Substitutions in a nanobody designed against TrkA

The target is the Trk system potassium uptake protein TrkA from Gammaproteobacteria.

Target sequence: MRFVFLGTNTLTLATARMLLVEGCDVVLVEKSKARIDELSEQIECGFLHGDGSLPDVLEQADPGSTDALFALLNNERDNIIAALVARSLKFRRVILLVTAPEFEHICVELGLEDTVAPNRAVARHLVNMIRGEKSLELSAIIHADAEVFSFVAAESEAGPISELSLPKSTRIICLYRAGKLVLPDETDRIQVEDEIVVIIRSERLPALKKQLESRKDNGAAESDPGS

Starting nanobody, numbered sequentially along the chain: QVQLQESGGGVVGPGGSLRLACAFSGRTDGILLEAWFRQTPGEERDFVAAIIRSNGVASYGDFVEGRFTITRDNAKNTVNLQMNFLKPEDTADYYCAALVELSEDDPEFYWGQGTQVTVSS

Structure prediction before any mutation:
Amino acid sequence: MRFVFLGTNTLTLATARMLLVEGCDVVLVEKSKARIDELSEQIECGFLHGDGSLPDVLEQADPGSTDALFALLNNERDNIIAALVARSLKFRRVILLVTAPEFEHICVELGLEDTVAPNRAVARHLVNMIRGEKSLELSAIIHADAEVFSFVAAESEAGPISELSLPKSTRIICLYRAGKLVLPDETDRIQVEDEIVVIIRSERLPALKKQLESRKDNGAAESDPGS
Amino acid sequence: QVQLQESGGGVVGPGGSLRLACAFSGRTDGILLEAWFRQTPGEERDFVAAIIRSNGVASYGDFVEGRFTITRDNAKNTVNLQMNFLKPEDTADYYCAALVELSEDDPEFYWGQGTQVTVSS
């Protein structure tokens, strides 16, 4: 497969390097001759000197032999313009970077269907990192009205599984005991330090988190009567 | 804001030709491209053609298949759509549009009122 990239920013180079490892052919279109000279010592691919928004430059990139053109420039306006030029030259596929929602809508109107909008996905990932939550690992399979969540059993959760108090619409999937998977049945017991994995309706997850936090407060109150 | 006025619609037989025109007036300094769209009642709007302001490059929807040509007349501040080899499926309301980005506003399309094209035997 053969790919053409506009510019040589970090996202472009990261993507191009991954495709080169997979055995694909890559051409980078770059305005700066000095940048090309620098990069040609670091990465083994084709280079085309010129402005990727110009038809003459993109024609030299051989649209007929190109499986996709990537317009991943920092300026969304430039990406849209380059995508329209590439379509006029009959590139089979054009993938463009769009970060603002209003530009996504404009791309749809112009028939530019292959857009990458990373801000939503990255923002969600960053929020989950701050919260220390692991509910996202099954999100591609689990629809938005359900989440997978895990927590470590304390004394209040230890005992027969049938006696575990969980919010409604919560089911135990499995648990991990000393790093090993356990698929429990109704006769099994939860031990302190077990990692309990549940599936729960998204709307009920805050209640479960509050329940887990409140057991910590109750323990503190019992052990510290002066506070 | 930019003001848009279409003209040139009408009735033509299969295989015939029509030339649509769109006059642009008012504030035109933020235009990135001018375009034509079409819409059949009860259907979503289809992209027909665009011409990029900065370089004059034209881009077309797939269904055009070389039959239509978009051009810009800078002196008259107009954008034209020459439609040749018209088919009954080209029957629609045709809208001109401008994609406008001002420094303080989000980009958006500004639309004309539309002109009817009917292709009938």

All structures and binding effects here are predictions from modelled interfaces, not measurements.

The first mutant, I52V/N55T/S59M, alters the binder's CDR2. Ile52 rests against target Ile81 and Leu84, Asn55 hydrogen-bonds to the backbone of target Ser53, and Ser59 touches target Leu84 and hydrogen-bonds to Arg87. Carrying these substitutions, the binder is predicted to be severely impaired relative to the starting design, which remains the incumbent. The mutant cannot be placed reliably on the target, and no single substitution can be blamed.

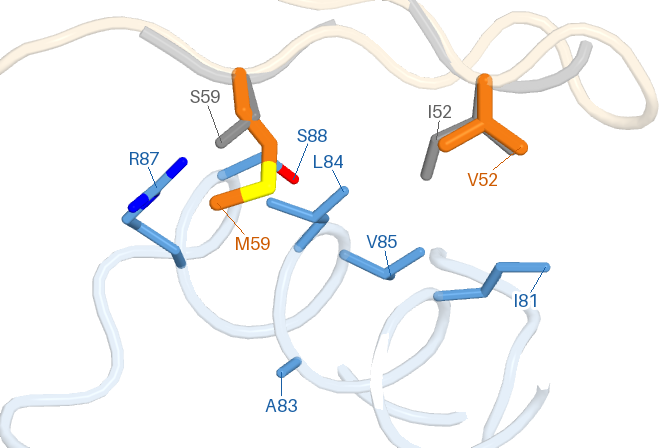
S59M and I52V laid onto the starting pose near target Ile81, Leu84 and Arg87, with old side chains gray, new ones orange and target residues blue. Only one of the repeated predictions is pictured each time, with dashes for its possible hydrogen bonds; some don't hold up in repeat predictions, and the text doesn't count them.

P107V replaces a CDR3 proline that lies against target Phe103 and Ile106. As a result, predicted affinity is essentially neither gained nor lost, and the incumbent stays. Valine keeps only Phe103, and binder Leu33 loses target Leu110, so those lost contacts seem dispensable.

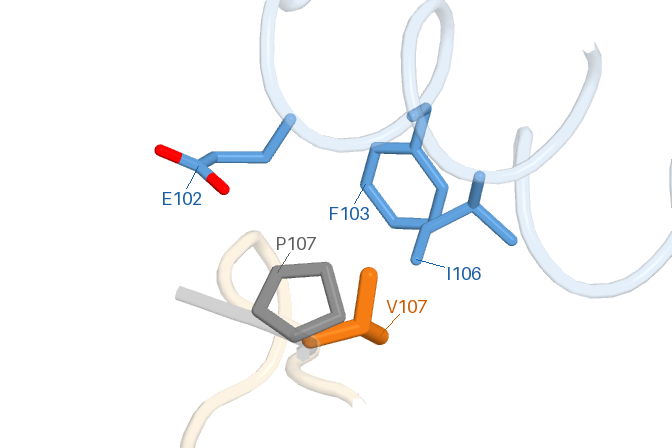
P107V beside target Glu102, Phe103 and Ile106.

L99D changes a CDR3 leucine in contact with target Ile106. This variant is predicted to bind far more weakly than the incumbent and is dropped. No dependable binding mode emerges, probably because a carboxylate must shed water to sit against a hydrocarbon side chain that offers nothing in return.

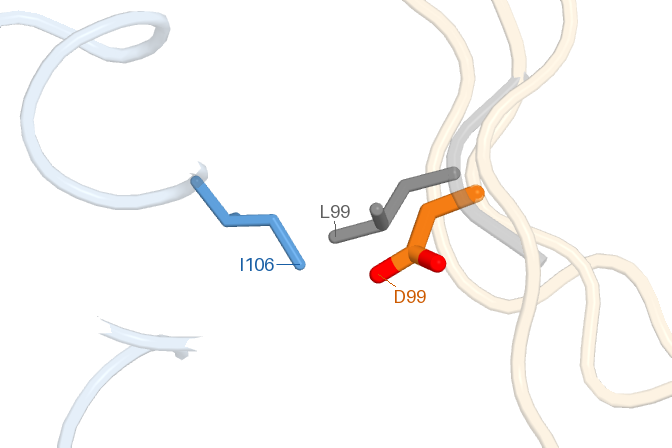
L99D laid onto the incumbent's pose near target Ile106.

In L32I/D106H, the binder's CDR1 Leu32 leans on target Arg77, while its CDR3 Asp106 presses against the like-charged target Glu102. Carrying this pair, the binder is improved in predicted binding and becomes the incumbent. Ile32 reaches target Ile81 as well as Arg77, and His106 only grazes Glu102. Added hydrophobic contact, relief of repulsion or both could account for the gain.

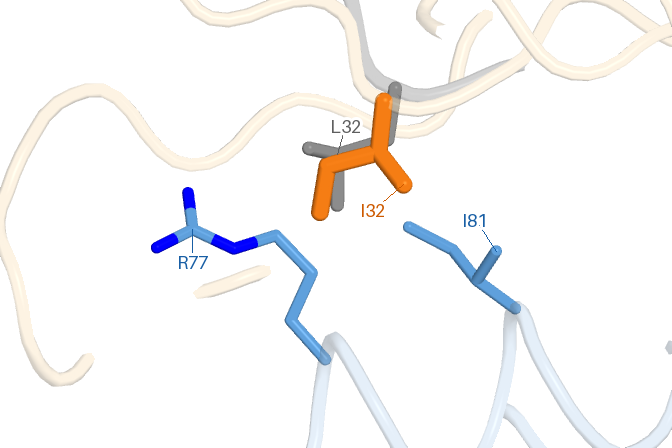
L32I beside target Arg77 and Ile81.

I32L/P107L/F109L restores the binder's Leu32, giving up the isoleucine that touches target Arg77 and Ile81. It also replaces Pro107, now against target Glu102, Phe103 and Ile106, and CDR3's Phe109, which spans target Ile106, Glu109 and Leu110. Much of the predicted affinity is lost, and the incumbent stands. Leu32 misses target Ile81, Leu107 meets only Arg77 and Phe103, and Leu109 no longer reaches Leu110. Thinner hydrophobic coverage across these sites is a plausible cause.

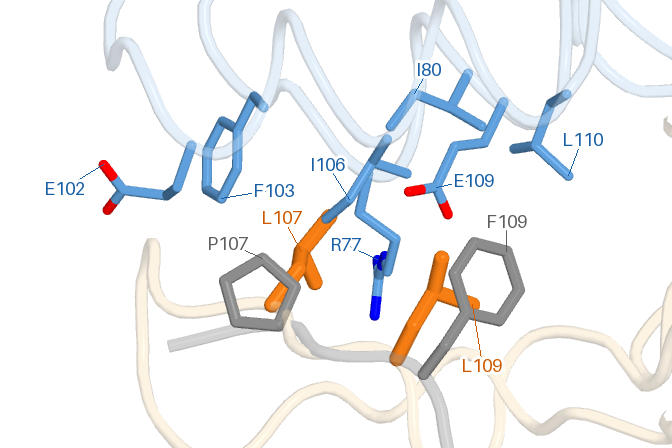
P107L and F109L among target Arg77, Phe103, Ile106, Glu109 and Leu110.

S59D replaces the binder serine that touches target Leu84 and hydrogen-bonds to Arg87. The variant is predicted to bind more strongly than the incumbent and takes its place. Asp59 lies against target Arg87 and Ser88, forming a salt bridge with the arginine and a hydrogen bond to the serine's backbone. A short acid appears to match this site in both reach and charge.

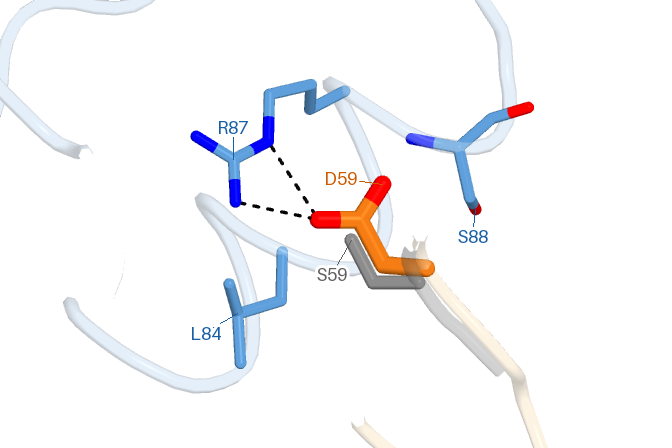
S59D beside target Leu84, Arg87 and Ser88.

D59W exchanges that aspartate, with its bonds to target Arg87 and Ser88, for tryptophan. Carrying it, the binder is greatly impaired in modelled binding, so Asp59 stays. The complex has no trustworthy arrangement. The indole ring cannot form the salt bridge and may also be too bulky.

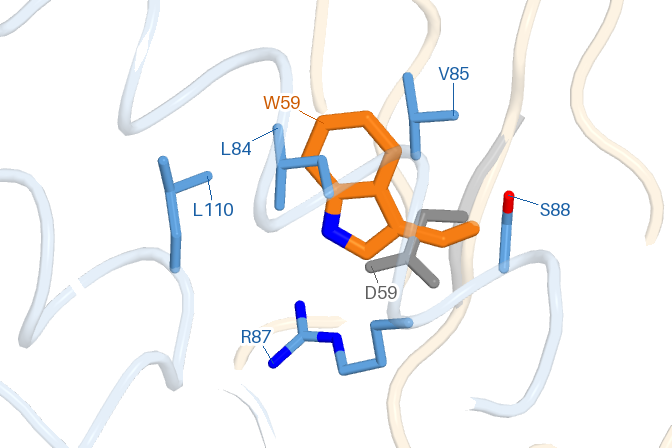
D59W laid onto the incumbent's pose near target Leu84, Arg87 and Ser88.

L33I/E101T/F109P changes the binder's CDR1 Leu33, which brushes target Leu84 and Leu110; its CDR3 Glu101, salt-bridged to target Arg77; and its Phe109, lying across target Ile106, Glu109 and Leu110. Computed affinity falls sharply, and the mutant is set aside. Its position on the target is uncertain. Losing the charge pair, losing the ring or constraining the backbone with proline could each contribute.

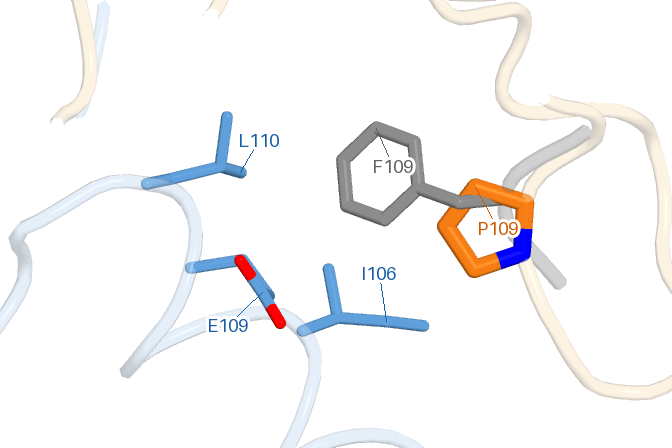
F109P laid onto the incumbent's pose near target Ile106, Glu109 and Leu110.

H106S/P107A/E108K rewrites a stretch of the binder's CDR3. His106 grazes target Glu102, Pro107 contacts target Phe103 and Ile106, and Glu108 has no consistent partner. This variant is predicted to bind more strongly, and it becomes the incumbent. Ser106 and the backbone of Ala107 both hydrogen-bond to target Glu102, Ala107 keeps Phe103, and Lys108 lightly touches Ile106. Unlike proline, alanine has a backbone NH to donate, which may help, though the substitutions share the credit.

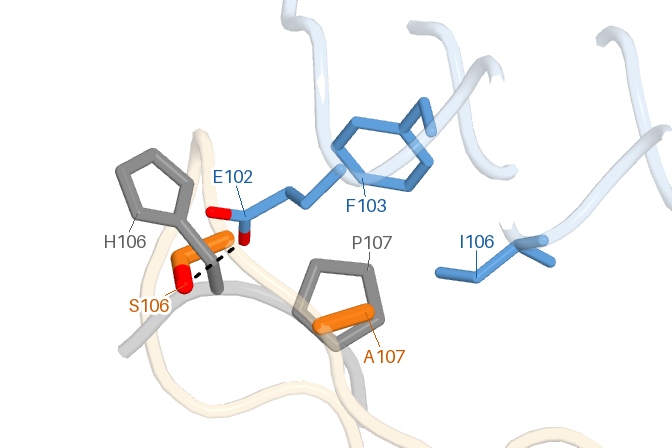
P107A and H106S beside target Glu102, Phe103 and Ile106.

D105N/F109Y alters the binder's CDR3 Asp105, which skims target Ala100, Glu102 and Phe103, and its Phe109, on target Ile106, Glu109 and Leu110. Carrying both, the binder is impaired in predicted binding, and neither is kept. Asn105 makes the same faint contacts, but Tyr109 loses target Leu110, and the bond from binder Ala107 to target Glu102 disappears. The added hydroxyl may shift the loop, although an effect of Asn105 cannot be excluded.

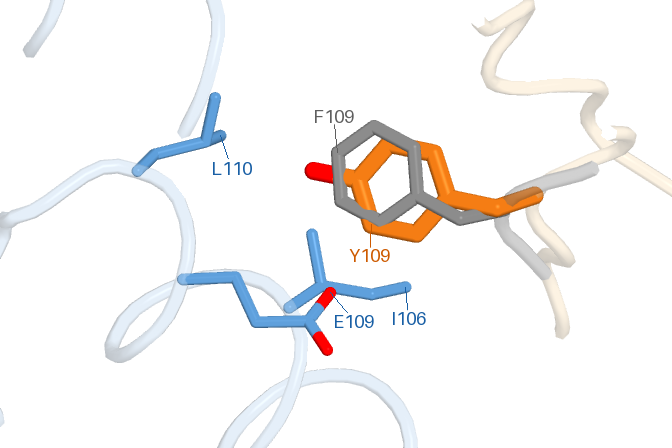
F109Y beside target Ile106, Glu109 and Leu110.

D59G removes the binder side chain that engages target Arg87 and Ser88. As a result, a large share of predicted affinity is lost, and the incumbent holds. Gly59 hardly meets target Ser88, binder Ile52 loses target Leu84, and a new contact between binder Phe47 and target Arg87 does not compensate. Glycine adds no bulk, which suggests that the aspartate's own interactions matter.

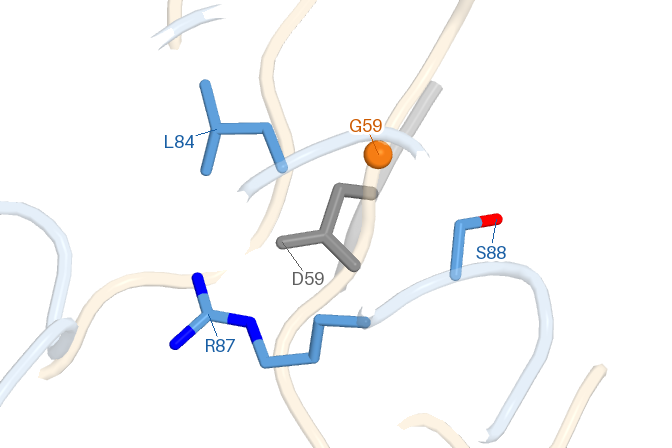
D59G beside target Leu84, Arg87 and Ser88.

I52A shortens the binder residue resting on target Ile81 and Leu84. The variant is expected to bind more weakly than the incumbent and is not retained. Ala52 keeps only Ile81, while binder Asp59 picks up target Leu84. A methyl group is probably too small to cover this hydrophobic patch.

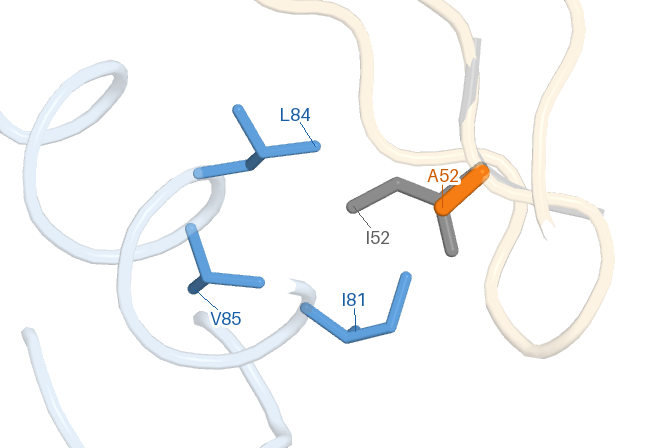
I52A beside target Ile81, Leu84 and Val85.

I52M/D59Q replaces both the binder isoleucine on target Ile81 and Leu84 and the aspartate bonded to target Arg87 and Ser88. Carrying these substitutions, the binder is heavily impaired in predicted binding, leaving the incumbent in place. No reliable complex is obtained. Glutamine lacks the charge and methionine the branched shape, but their effects cannot be separated.

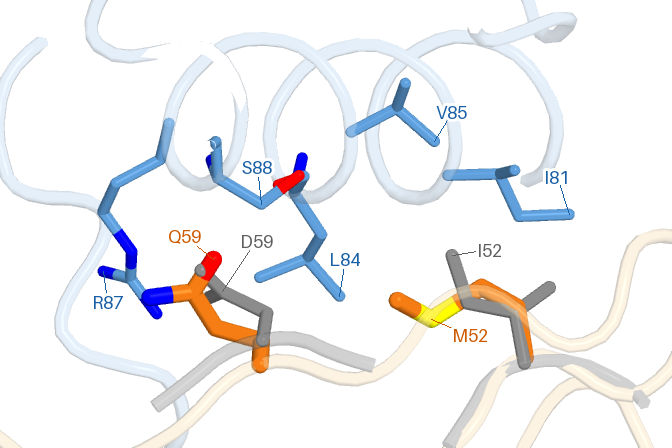
D59Q and I52M with target Ile81, Leu84, Arg87 and Ser88.

L33S/D105W/A107F changes the binder's Leu33, lightly touching target Leu84 and Leu110; Asp105, skimming target Ala100, Glu102 and Phe103; and Ala107, which touches target Phe103 and bonds to Glu102. Modelled affinity drops steeply, and the mutant is discarded. Ser33 has no steady partner, Trp105 just brushes target Glu102, and Phe107 lies on target Arg77 instead. Binder positions 106 and 107 both lose their hydrogen bonds to Glu102, perhaps because the large rings displace the loop.

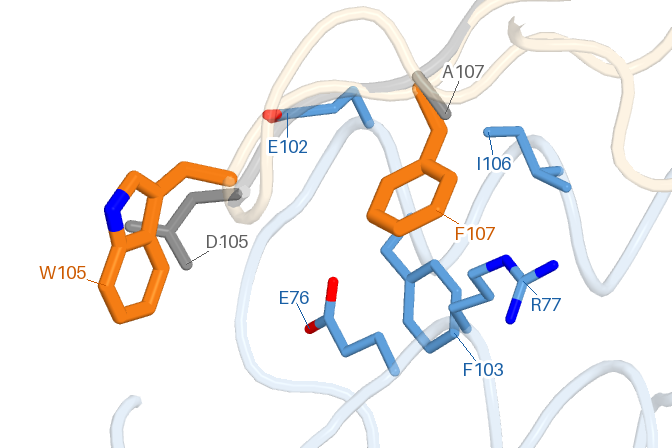
A107F and D105W near target Arg77, Glu102 and Phe103.

S106K replaces the binder serine that hydrogen-bonds to target Glu102. This variant is expected to bind on par with the incumbent, which is kept. Lys106 only skims target Glu102 and Phe103, without a salt bridge. Either the serine's bond is worth little or loose charge attraction offsets its loss.

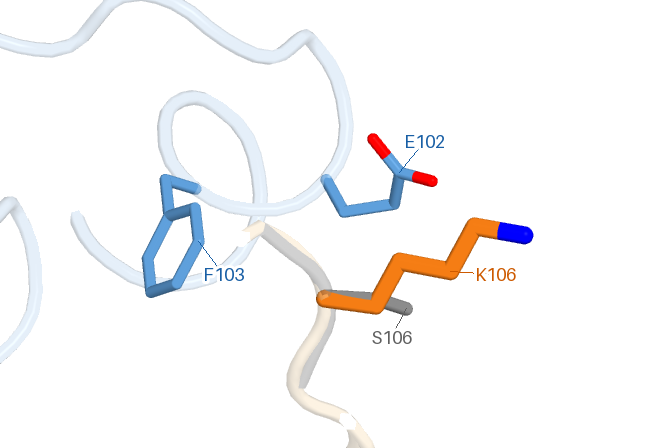
S106K beside target Glu102 and Phe103.

The best design overall carries L32I/S59D/D106S/P107A/E108K. Its interface is modelled with confidence, and its predicted binding is far stronger than that of the starting nanobody.

Final sequence: QVQLQESGGGVVGPGGSLRLACAFSGRTDGIILEAWFRQTPGEERDFVAAIIRSNGVADYGDFVEGRFTITRDNAKNTVNLQMNFLKPEDTADYYCAALVELSEDSAKFYWGQGTQVTVSS

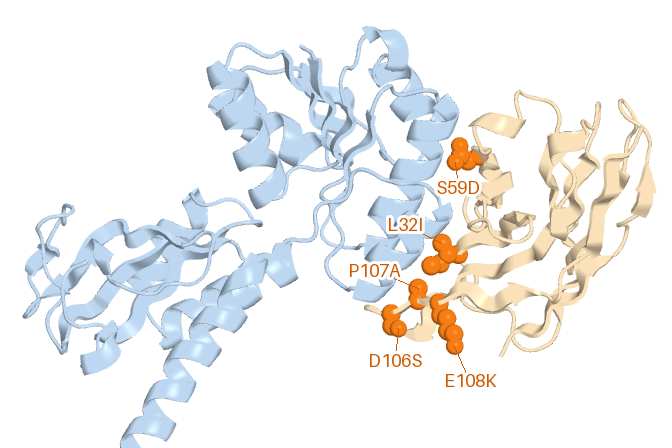
The final complex, with the target pale blue, the binder pale orange and side chains that differ from the start as orange spheres.

Against this largely helical face of TrkA, the predictions favor hydrophobic cover combined with well-placed charges. The clearest preferences, supported by single substitutions, are binder Asp59 for target Arg87 and Ser88, Ile52 for target Ile81 and Leu84, and Leu99 for target Ile106. Combined substitutions also favor binder Ile32 against target Arg77 and Ile81, and Phe109 across target Ile106, Glu109 and Leu110. Near target Glu102, they lean toward a nonacidic residue at binder position 106 and a small one with a free backbone NH at 107.

The favored design also retains binder contacts never tested alone: Glu101 with target Arg77, framework Arg45 and Phe37 with target Glu109, Phe47 with target Leu110, Val57 with target Pro55 and Val85, and Asn55 with the backbone of target Ser53. In the binder, the predictions argue against losing the acid at 59, shrinking 52 or placing an acid at 99 and, more tentatively, against bulky residues at 107 or replacing Phe109.